How can a small helical protein grip a surface that mixes oily patches with charged groups and exposed backbone? This site on bacterial adenosylcobinamide kinase poses that problem: covering nonpolar side chains is favorable, but any polar group stripped of water needs a new partner. All structures and binding outcomes here are computed, not measured.

The target sequence: MTKTIFITGGARSGKSRFAEELAQRFGAPLGYLATAQTLDDEMAERVGKHRLRRGDAWQTIEEPLHLSRALATCDGTCNAILVDCLTLWLSNLLFHYEEQSDDAEARILEDVHRLTAALREMQTPVIVVSNEVGQGIVPENRLARRFRDIAGQANQILAAMADEVHVVISGIPLRLK

The starting minibinder, 72 residues long: LRALRRRLHGQQARRNLRFWLRHERRRAEREGLSPEERREGRERAIRDFVYLFRDVIDEAFDSIEDFLAYVR

Here is the predicted structure of the unmutated complex.
């Protein structure tokens, strides 16, 4: 049984659709672990009413910072967990650690390694979606360069530990491992 | 699920861009930049943000112009 699946791709690649379709192959119930913060009452109402009325197969969990803890809590409660997404999680960590003004990059990478340890202990299959960054022009803004480097390193770490890696190009998934 | 992803990504993209612009504004103040230099720095920060988070923006908005209007 595949434990960790890592999916990446560029803008408009279709990676989110592929990740959702792949998760659905495991059968309901499914977990959707959102790393974006959503405290908007309008969003919560719309999603809740829509899903309840249709008998949605997905259980949604919001966790912008403590991803490893959220994964451990969800383990065994569903047939697969879709983490959407590593990139936003890293952005949340950068904002979190930047106020400490110490070595934010090292702390973020420690959290990434902690995530890989948590993923290795999961019994529930986990699909992690991330953006492909670091191709093209080097950003001029210093914060942007820092984030590009962090995201690139995190993607390499996740891809190295994952059991399956897919890149989605123009809607077509290509299995890399 | 798509509707949820669209809303989440849009709100997060706005939050993230506002943080980036605040960070850039603080840098410009520390360095005592002219109004022209501040404008140029802001434009670069937006451009770099859009490049790095394009997937997040595209999930929620039909165009970059729509996203920037939403952030205001």
């Amino acid at each position: 049984m595949t434990k960790t699946i890592f999916i990446t791709g560029g803008a408009r690649s279709g990676k989110s659709r592929f990740a959702e379709e792949l998760a659905q192959r495991f059968g309901a119930p499914l977990g959707y672990l959102a790393t974006a913060q959503t405290l908007d009452d309008e969003m919560a109402e719309r999603v809740g009413k829509h899903r309840l009325r249709r008998g949605d197969a997905w259980q949604t969990i919001e966790e912008p910072l403590h991803l490893s803890r959220a994964l451990a809590t969800c383990d065994g409660t569903c047939n697969a967990i879709l983490v959407d997404c590593l990139t936003l999680w890293l952005s949340n960590l950068l904002f979190h650690y930047e106020e400490q003004s110490d070595d934010a990059e090292a702390r973020i990478l420690e959290d990434v390694h902690r995530l890989t340890a948590a993923l290795r202990e999961m019994q529930t299959p986990v699909i992690v979606v991330s953006n492909e960054v670091g191709q093209g022009i080097v950003p001029e803004n210093r914060l942007a360069r820092r984030f590009r480097d962090i995201a690139g390193q995190a993607n390499q770490i996740l891809a190295a530990m994952a059991d399956e890696v897919h890149v989605v190009i123009s809607g077509i998934p290509l299995r890399l491992k | 699920l798509r509707a949820l992803r669209r809303r989440l990504h849009g709100q997060q993209a706005r939050r993230n861009l506002r943080f980036w612009l605040r960070h850039e504004r603080r840098r410009a103040e520390r360095e005592g930049l002219s109004p022209e230099e501040r404008r140029e720095g802001r434009e670069r920060a937006i451009r770099d943000f859009v490049y790095l988070f394009r997937d997040v923006i595209d999930e929620a908005f039909d165009s970059i112009e729509d996203f920037l209007a939403y952030v205001r």

## Trial 1: L52 and F53

Should we keep or toss the binder swaps L52→Y and F53→N? Toss them; predicted binding is far worse. In the binder's second helix, L52 rests against target A144, and F53 against target S91 and F147. The variant cannot be placed reliably on the target, so its contacts are unknown. Adding polar groups at a largely oily patch is a plausible cause, though either swap could be responsible.

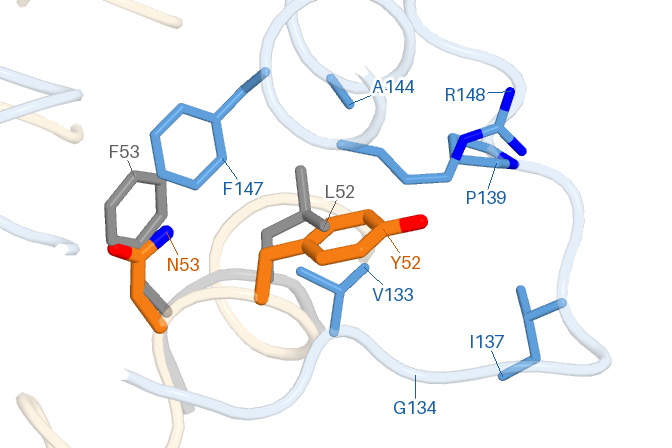
L52→Y and F53→N near target V133, A144 and F147, with old side chains gray, new ones orange and target residues blue. Here and below, any dashes link polar atoms that lie close in one sampled model; the text counts only contacts that most of the models share.

## Trial 2: L8 and R54

How does a variant with L8→A and R54→G compare with the starting design? Its predicted affinity falls short. Binder L8 only grazes the target around A36, as does the alanine, while glycine gives up most of the contact that binder R54 makes with target A11. Glycine may also loosen the helix, but the two effects cannot be separated.

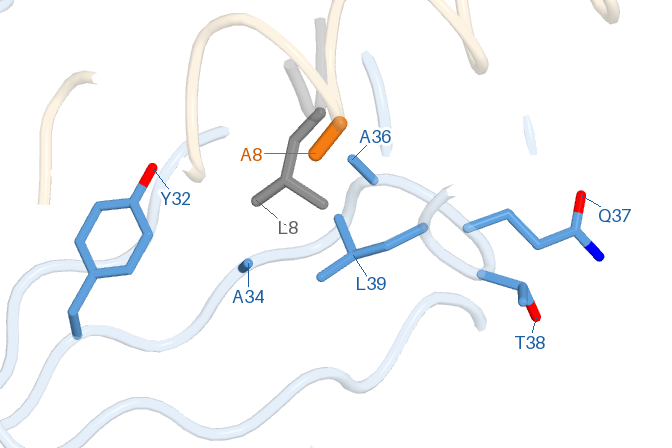
L8→A beside target A34, A36, Q37 and T38.

## Trial 3: D48 and D55

Do D48→P and D55→S raise, lower or preserve binding? They roughly preserve it in the prediction, and are not adopted. Proline stays against target P139, N141 and A144 but loses the aspartate's hydrogen bonds to the target backbone. Serine retains a hydrogen bond to the backbone of target A11 and replaces a salt bridge to target K15 with a hydrogen bond. New contacts elsewhere, including binder L52 with target F147, may offset the losses.

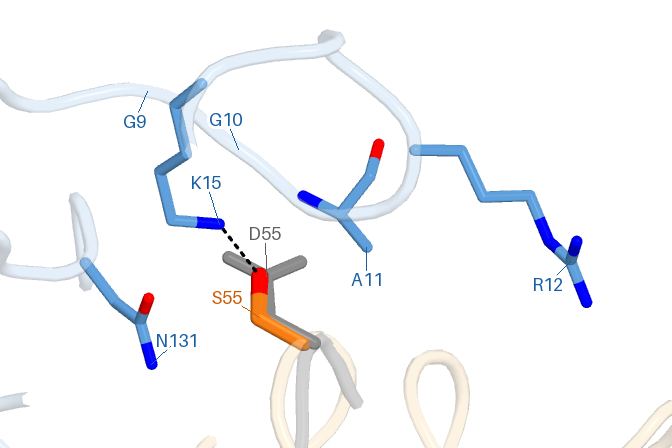
D55→S among target A11, K15 and N131.

## Trial 4: L4 and E24

Are L4→M and E24→M worth keeping? No; modelled binding worsens. Methionine at position 4 adds target Y32 to the existing contact with target T60. At position 24, it touches target N141 without the glutamate's hydrogen bond, and binder H23 loses its bond to target E98. The polar losses may matter, but neither swap is tested alone.

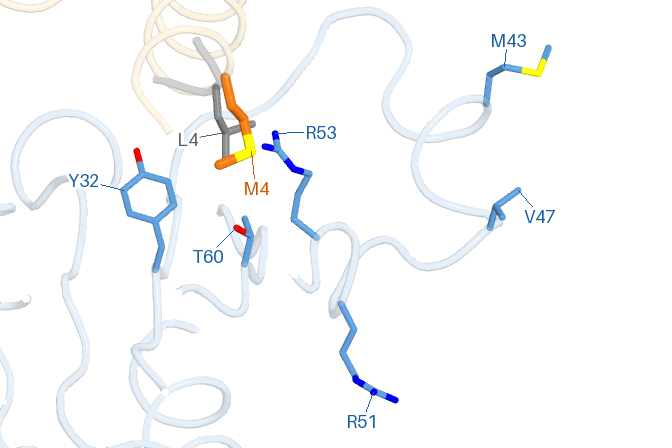
L4→M near target Y32 and T60.

## Trial 5: S63

How does S63→T measure up against the best design so far? It matches it closely in predicted affinity, and serine stays. Neither side chain makes lasting contact with the target from this binder loop, which probably explains the indifference.

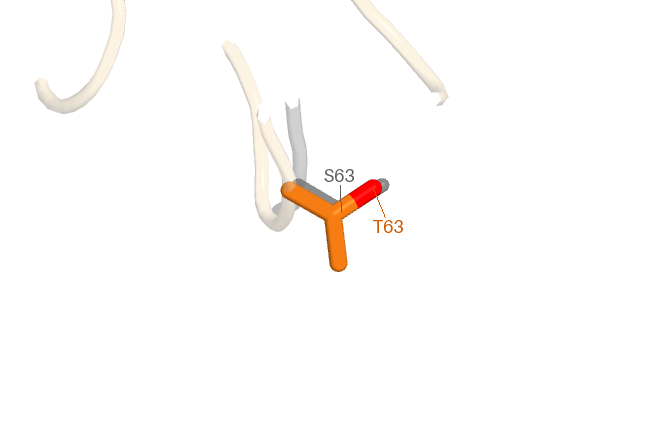
S63→T, with no target residue close enough to draw.

## Trial 6: A3 and E24

Is binding raised, lowered or preserved by A3→L with E24→A? It is predicted to be lowered. Binder position 3 has no steady target partner before or after. Alanine at 24 loses the hydrogen bond to target N141, and the bond from binder H23 to target E98 again disappears. This echo of trial 4 suggests that E24 helps position this part of the first helix.

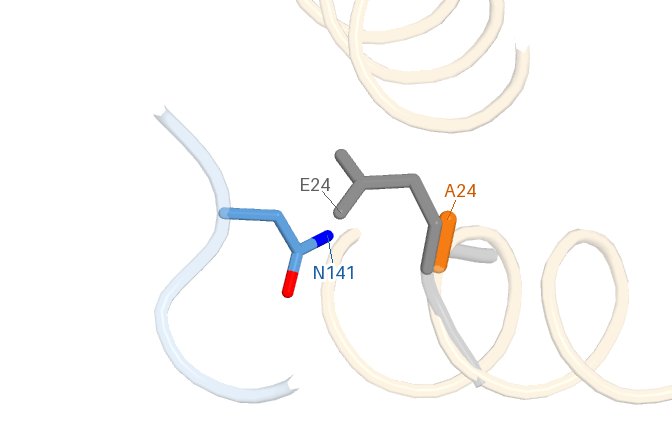
E24→A beside target N141.

## Trial 7: R5 and R7

Keep or toss R5→Q and R7→I? Either would do, as computed binding is about the same, so the starting design stands. Binder position 5 trades a salt bridge with target E20 for a hydrogen bond to target D84 and contact with target Y32. Isoleucine at 7 retains target M43 and also reaches target R46 and H50. The gains and losses seem to cancel.

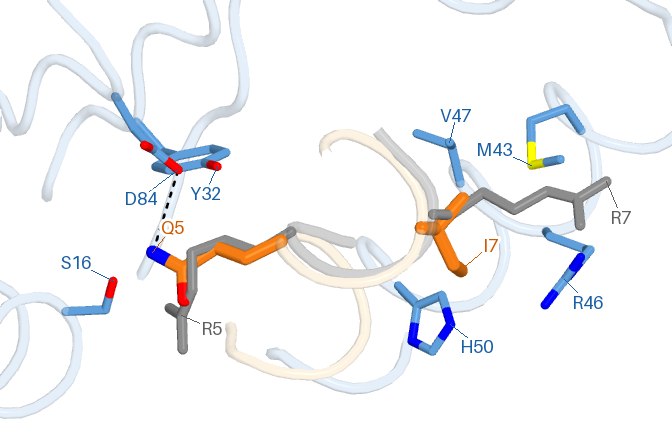
R5→Q and R7→I with target Y32, M43, R46, H50 and D84.

## Trial 8: H9

How does H9→F compare with the best design so far? It outperforms it in predicted affinity and is carried forward. Histidine in the binder's first helix lies against target L88, while phenylalanine meets both L88 and target D84. Nearby, binder R5 gains a salt bridge to that aspartate. The larger, nonpolar ring probably fills this space better.

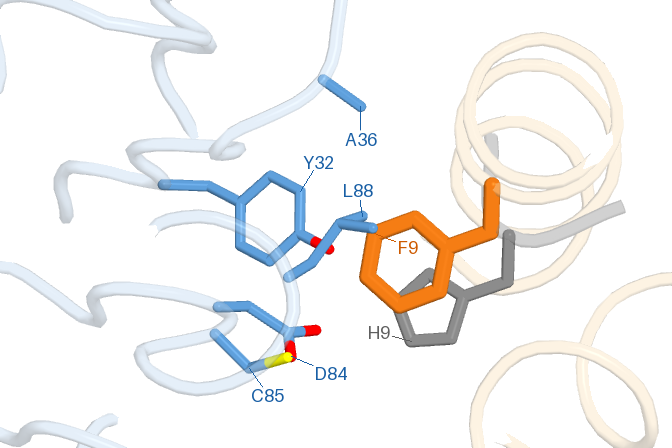
H9→F beside target D84, C85 and L88.

## Trial 9: L8 and R44

Do L8→G and R44→I strengthen binding, weaken it or leave it alone? They are predicted to strengthen it, and both are retained. Binder L8, by now touching target A36, Q37, T38 and E62, becomes a glycine that only skims that region. Isoleucine at 44 gives up a salt bridge to target E140 but lies against both E140 and target N141. Binder E24 loses its hydrogen bond to N141, so that bond appears dispensable here. These contacts do not readily explain the gain.

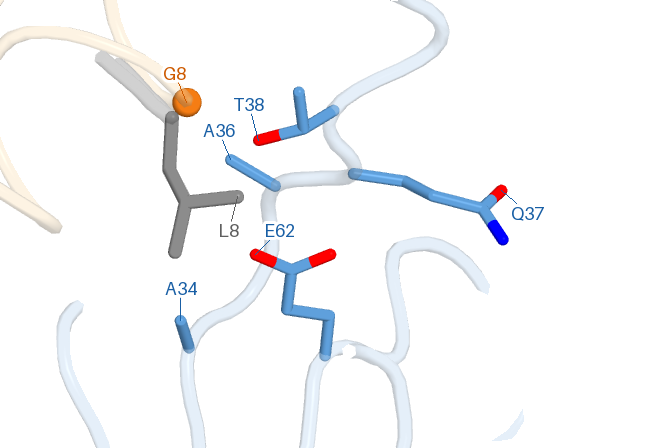
L8→G near target A36, Q37, T38 and E62.

## Trial 10: D48

Should D48→S be kept or tossed? It makes little difference to predicted binding, and aspartate stays. Binder D48 hydrogen-bonds to the backbone of target E140 and N141, whereas serine hardly reaches that loop. Perhaps those bonds only just repay the cost of taking a charged group out of water, which would also fit trial 3.

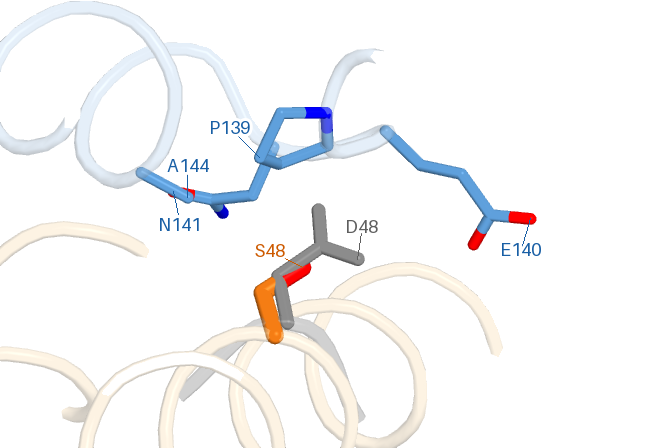
D48→S beside target P139, E140, N141 and A144.

## Trial 11: L4

How does L4→Y fare against the best design so far? Its modelled affinity falls short. Tyrosine keeps the leucine's contact with target T60, adds target Y32 and A34, and hydrogen-bonds to target E62. Farther along the helix, however, binder Q12 and N16 lose contacts with target N92. The bulky ring may shift the helix, so that a local gain costs more elsewhere.

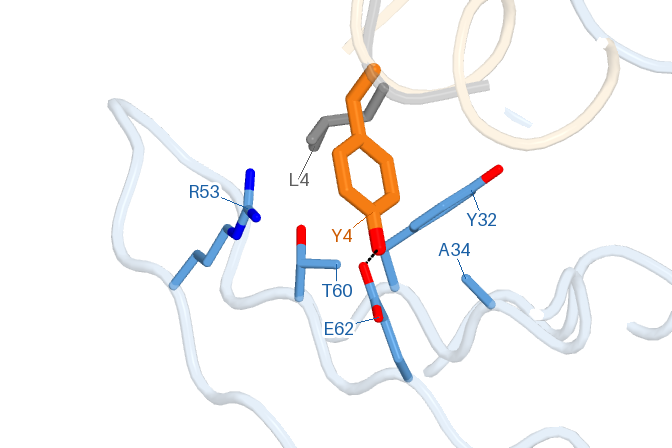
L4→Y among target Y32, A34, T60 and E62.

## Trial 12: Q11

Does Q11→M raise, lower or preserve binding? It lowers it, by prediction. Binder Q11 touches target T38 and hydrogen-bonds to the backbone of target L39. Methionine touches both but lacks that bond, and contacts with target N92 also fall away. An amide seems better suited to this loop's backbone than an oily chain.

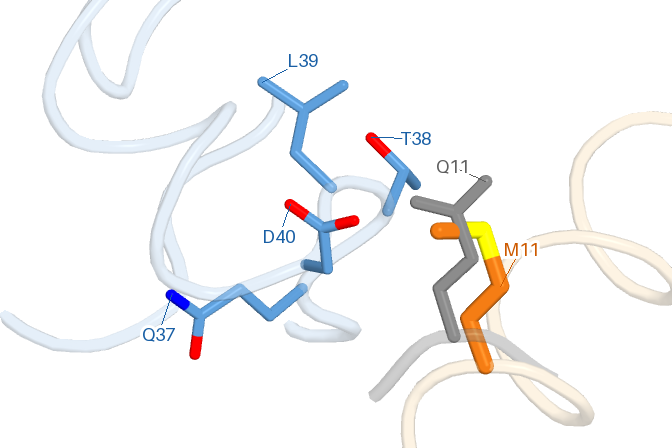
Q11→M alongside target T38 and L39.

## Trial 13: V56

Is V56→T one to keep or toss? Toss it; binding is expected to worsen. Both side chains sit against target L88 and have similar shapes, but threonine replaces a methyl with a hydroxyl that gains no hydrogen bond to the target. Placing it beside leucine is a likely penalty, and binder Q12 and R15 lose contacts too.

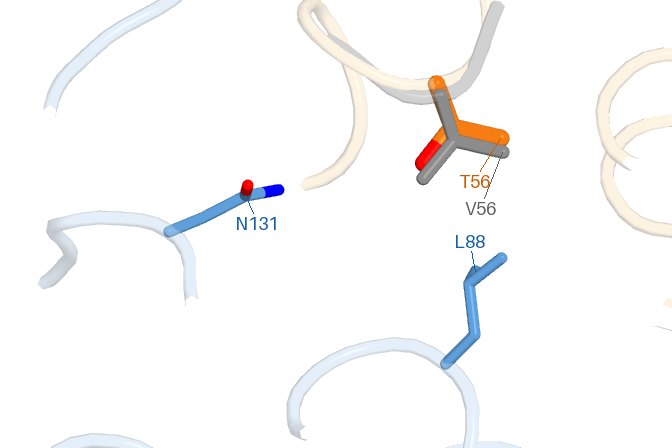
V56→T near target L88 and N131.

## Trial 14: W20 and Y51

Where do W20→F and Y51→H stand relative to the best design so far? They come out ahead in predicted affinity, and both are carried forward. Phenylalanine keeps the tryptophan's contacts with target L143 and A144 and adds target F95. Histidine gives up the tyrosine's hydrogen bonds to the backbone of target G136 and I137, while neighboring binder L52 gains target V133. Smaller rings may let the nonpolar surfaces settle together, though neither swap can take sole credit.

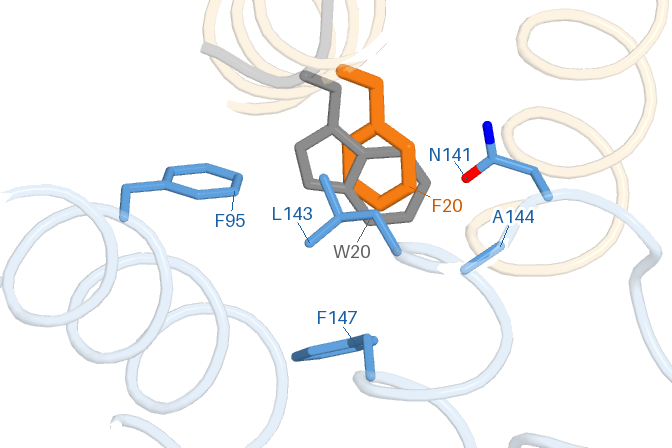
W20→F among target F95, L143 and A144.

## Trial 15: D55

Does binding rise, fall or hold with D55→G? It is computed to hold about level, and the swap is not adopted. Glycine loses the salt bridge to target K15 and the hydrogen bond to the backbone of target A11, while binder E59 gains a hydrogen bond to target S16. As in trial 3, the charge at 55 appears unnecessary.

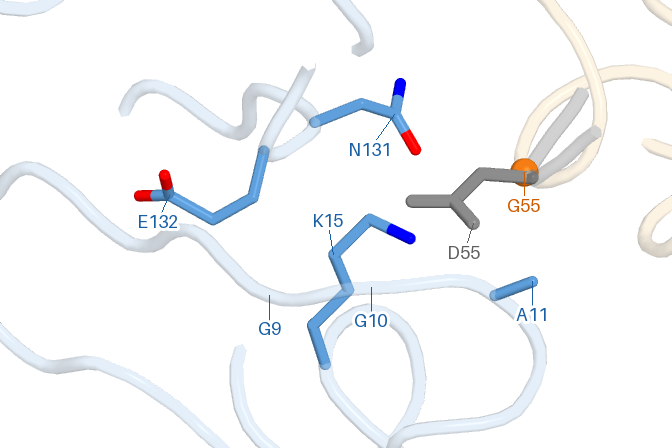
D55→G near target G10, A11, K15 and N131.

## Trial 16: F9 and I44

Do we keep or toss F9→L with I44→L? Toss them; predicted binding weakens. Binder F9 nestles against target D84, C85 and L88, while leucine merely brushes L88. Binder position 44 touches target E140 either way. Losing the ring is the likelier cause, given trial 8, although this pair does not isolate it.

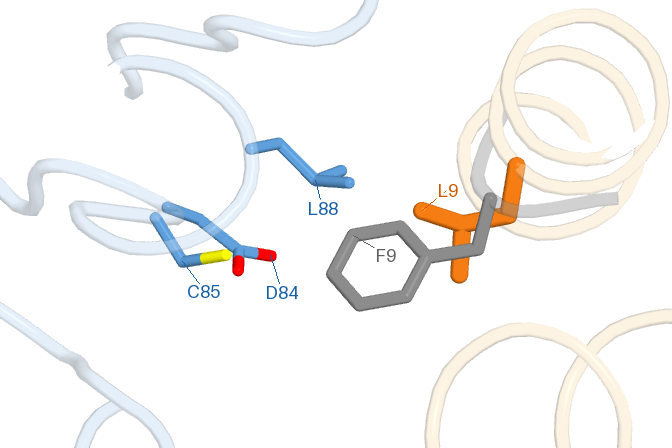
F9→L beside target D84, C85 and L88.

## What this target wants

The overall best design comes from trial 14 and carries L8→G, H9→F, W20→F, R44→I and Y51→H. It is predicted to bind far better than the start, with a confidently modelled interface.

Its sequence: LRALRRRGFGQQARRNLRFFLRHERRRAEREGLSPEERREGREIAIRDFVHLFRDVIDEAFDSIEDFLAYVR

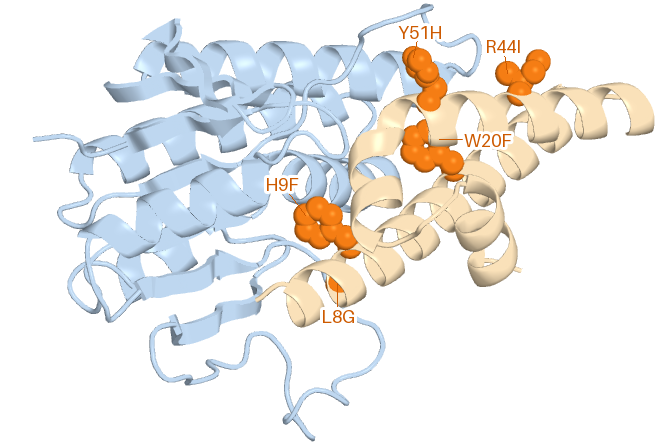
The final complex, with the target pale blue, the binder pale orange and side chains that differ from the start as orange spheres.

The predictions favor a nonpolar core spanning the binder's first and second helices. Target L88 is best met by phenylalanine at binder position 9 and by valine rather than threonine at 56, each supported by a single swap. Binder F20, L52 and F53 cover the patch formed by target F95, L143, A144 and F147, though the evidence for them comes from paired swaps, as it does for binder G8, I44 and H51.

Around that core, the predictions favor leucine at binder position 4, a hydrogen-bonding glutamine at 11 and, less certainly, glutamate at 24. The charges at binder positions 5, 7, 48 and 55 appear replaceable, even where they form salt bridges or hydrogen bonds. The changes to avoid are adding polar groups to the oily core, adding bulk at position 4 and trading the amide at 11 for an oily chain.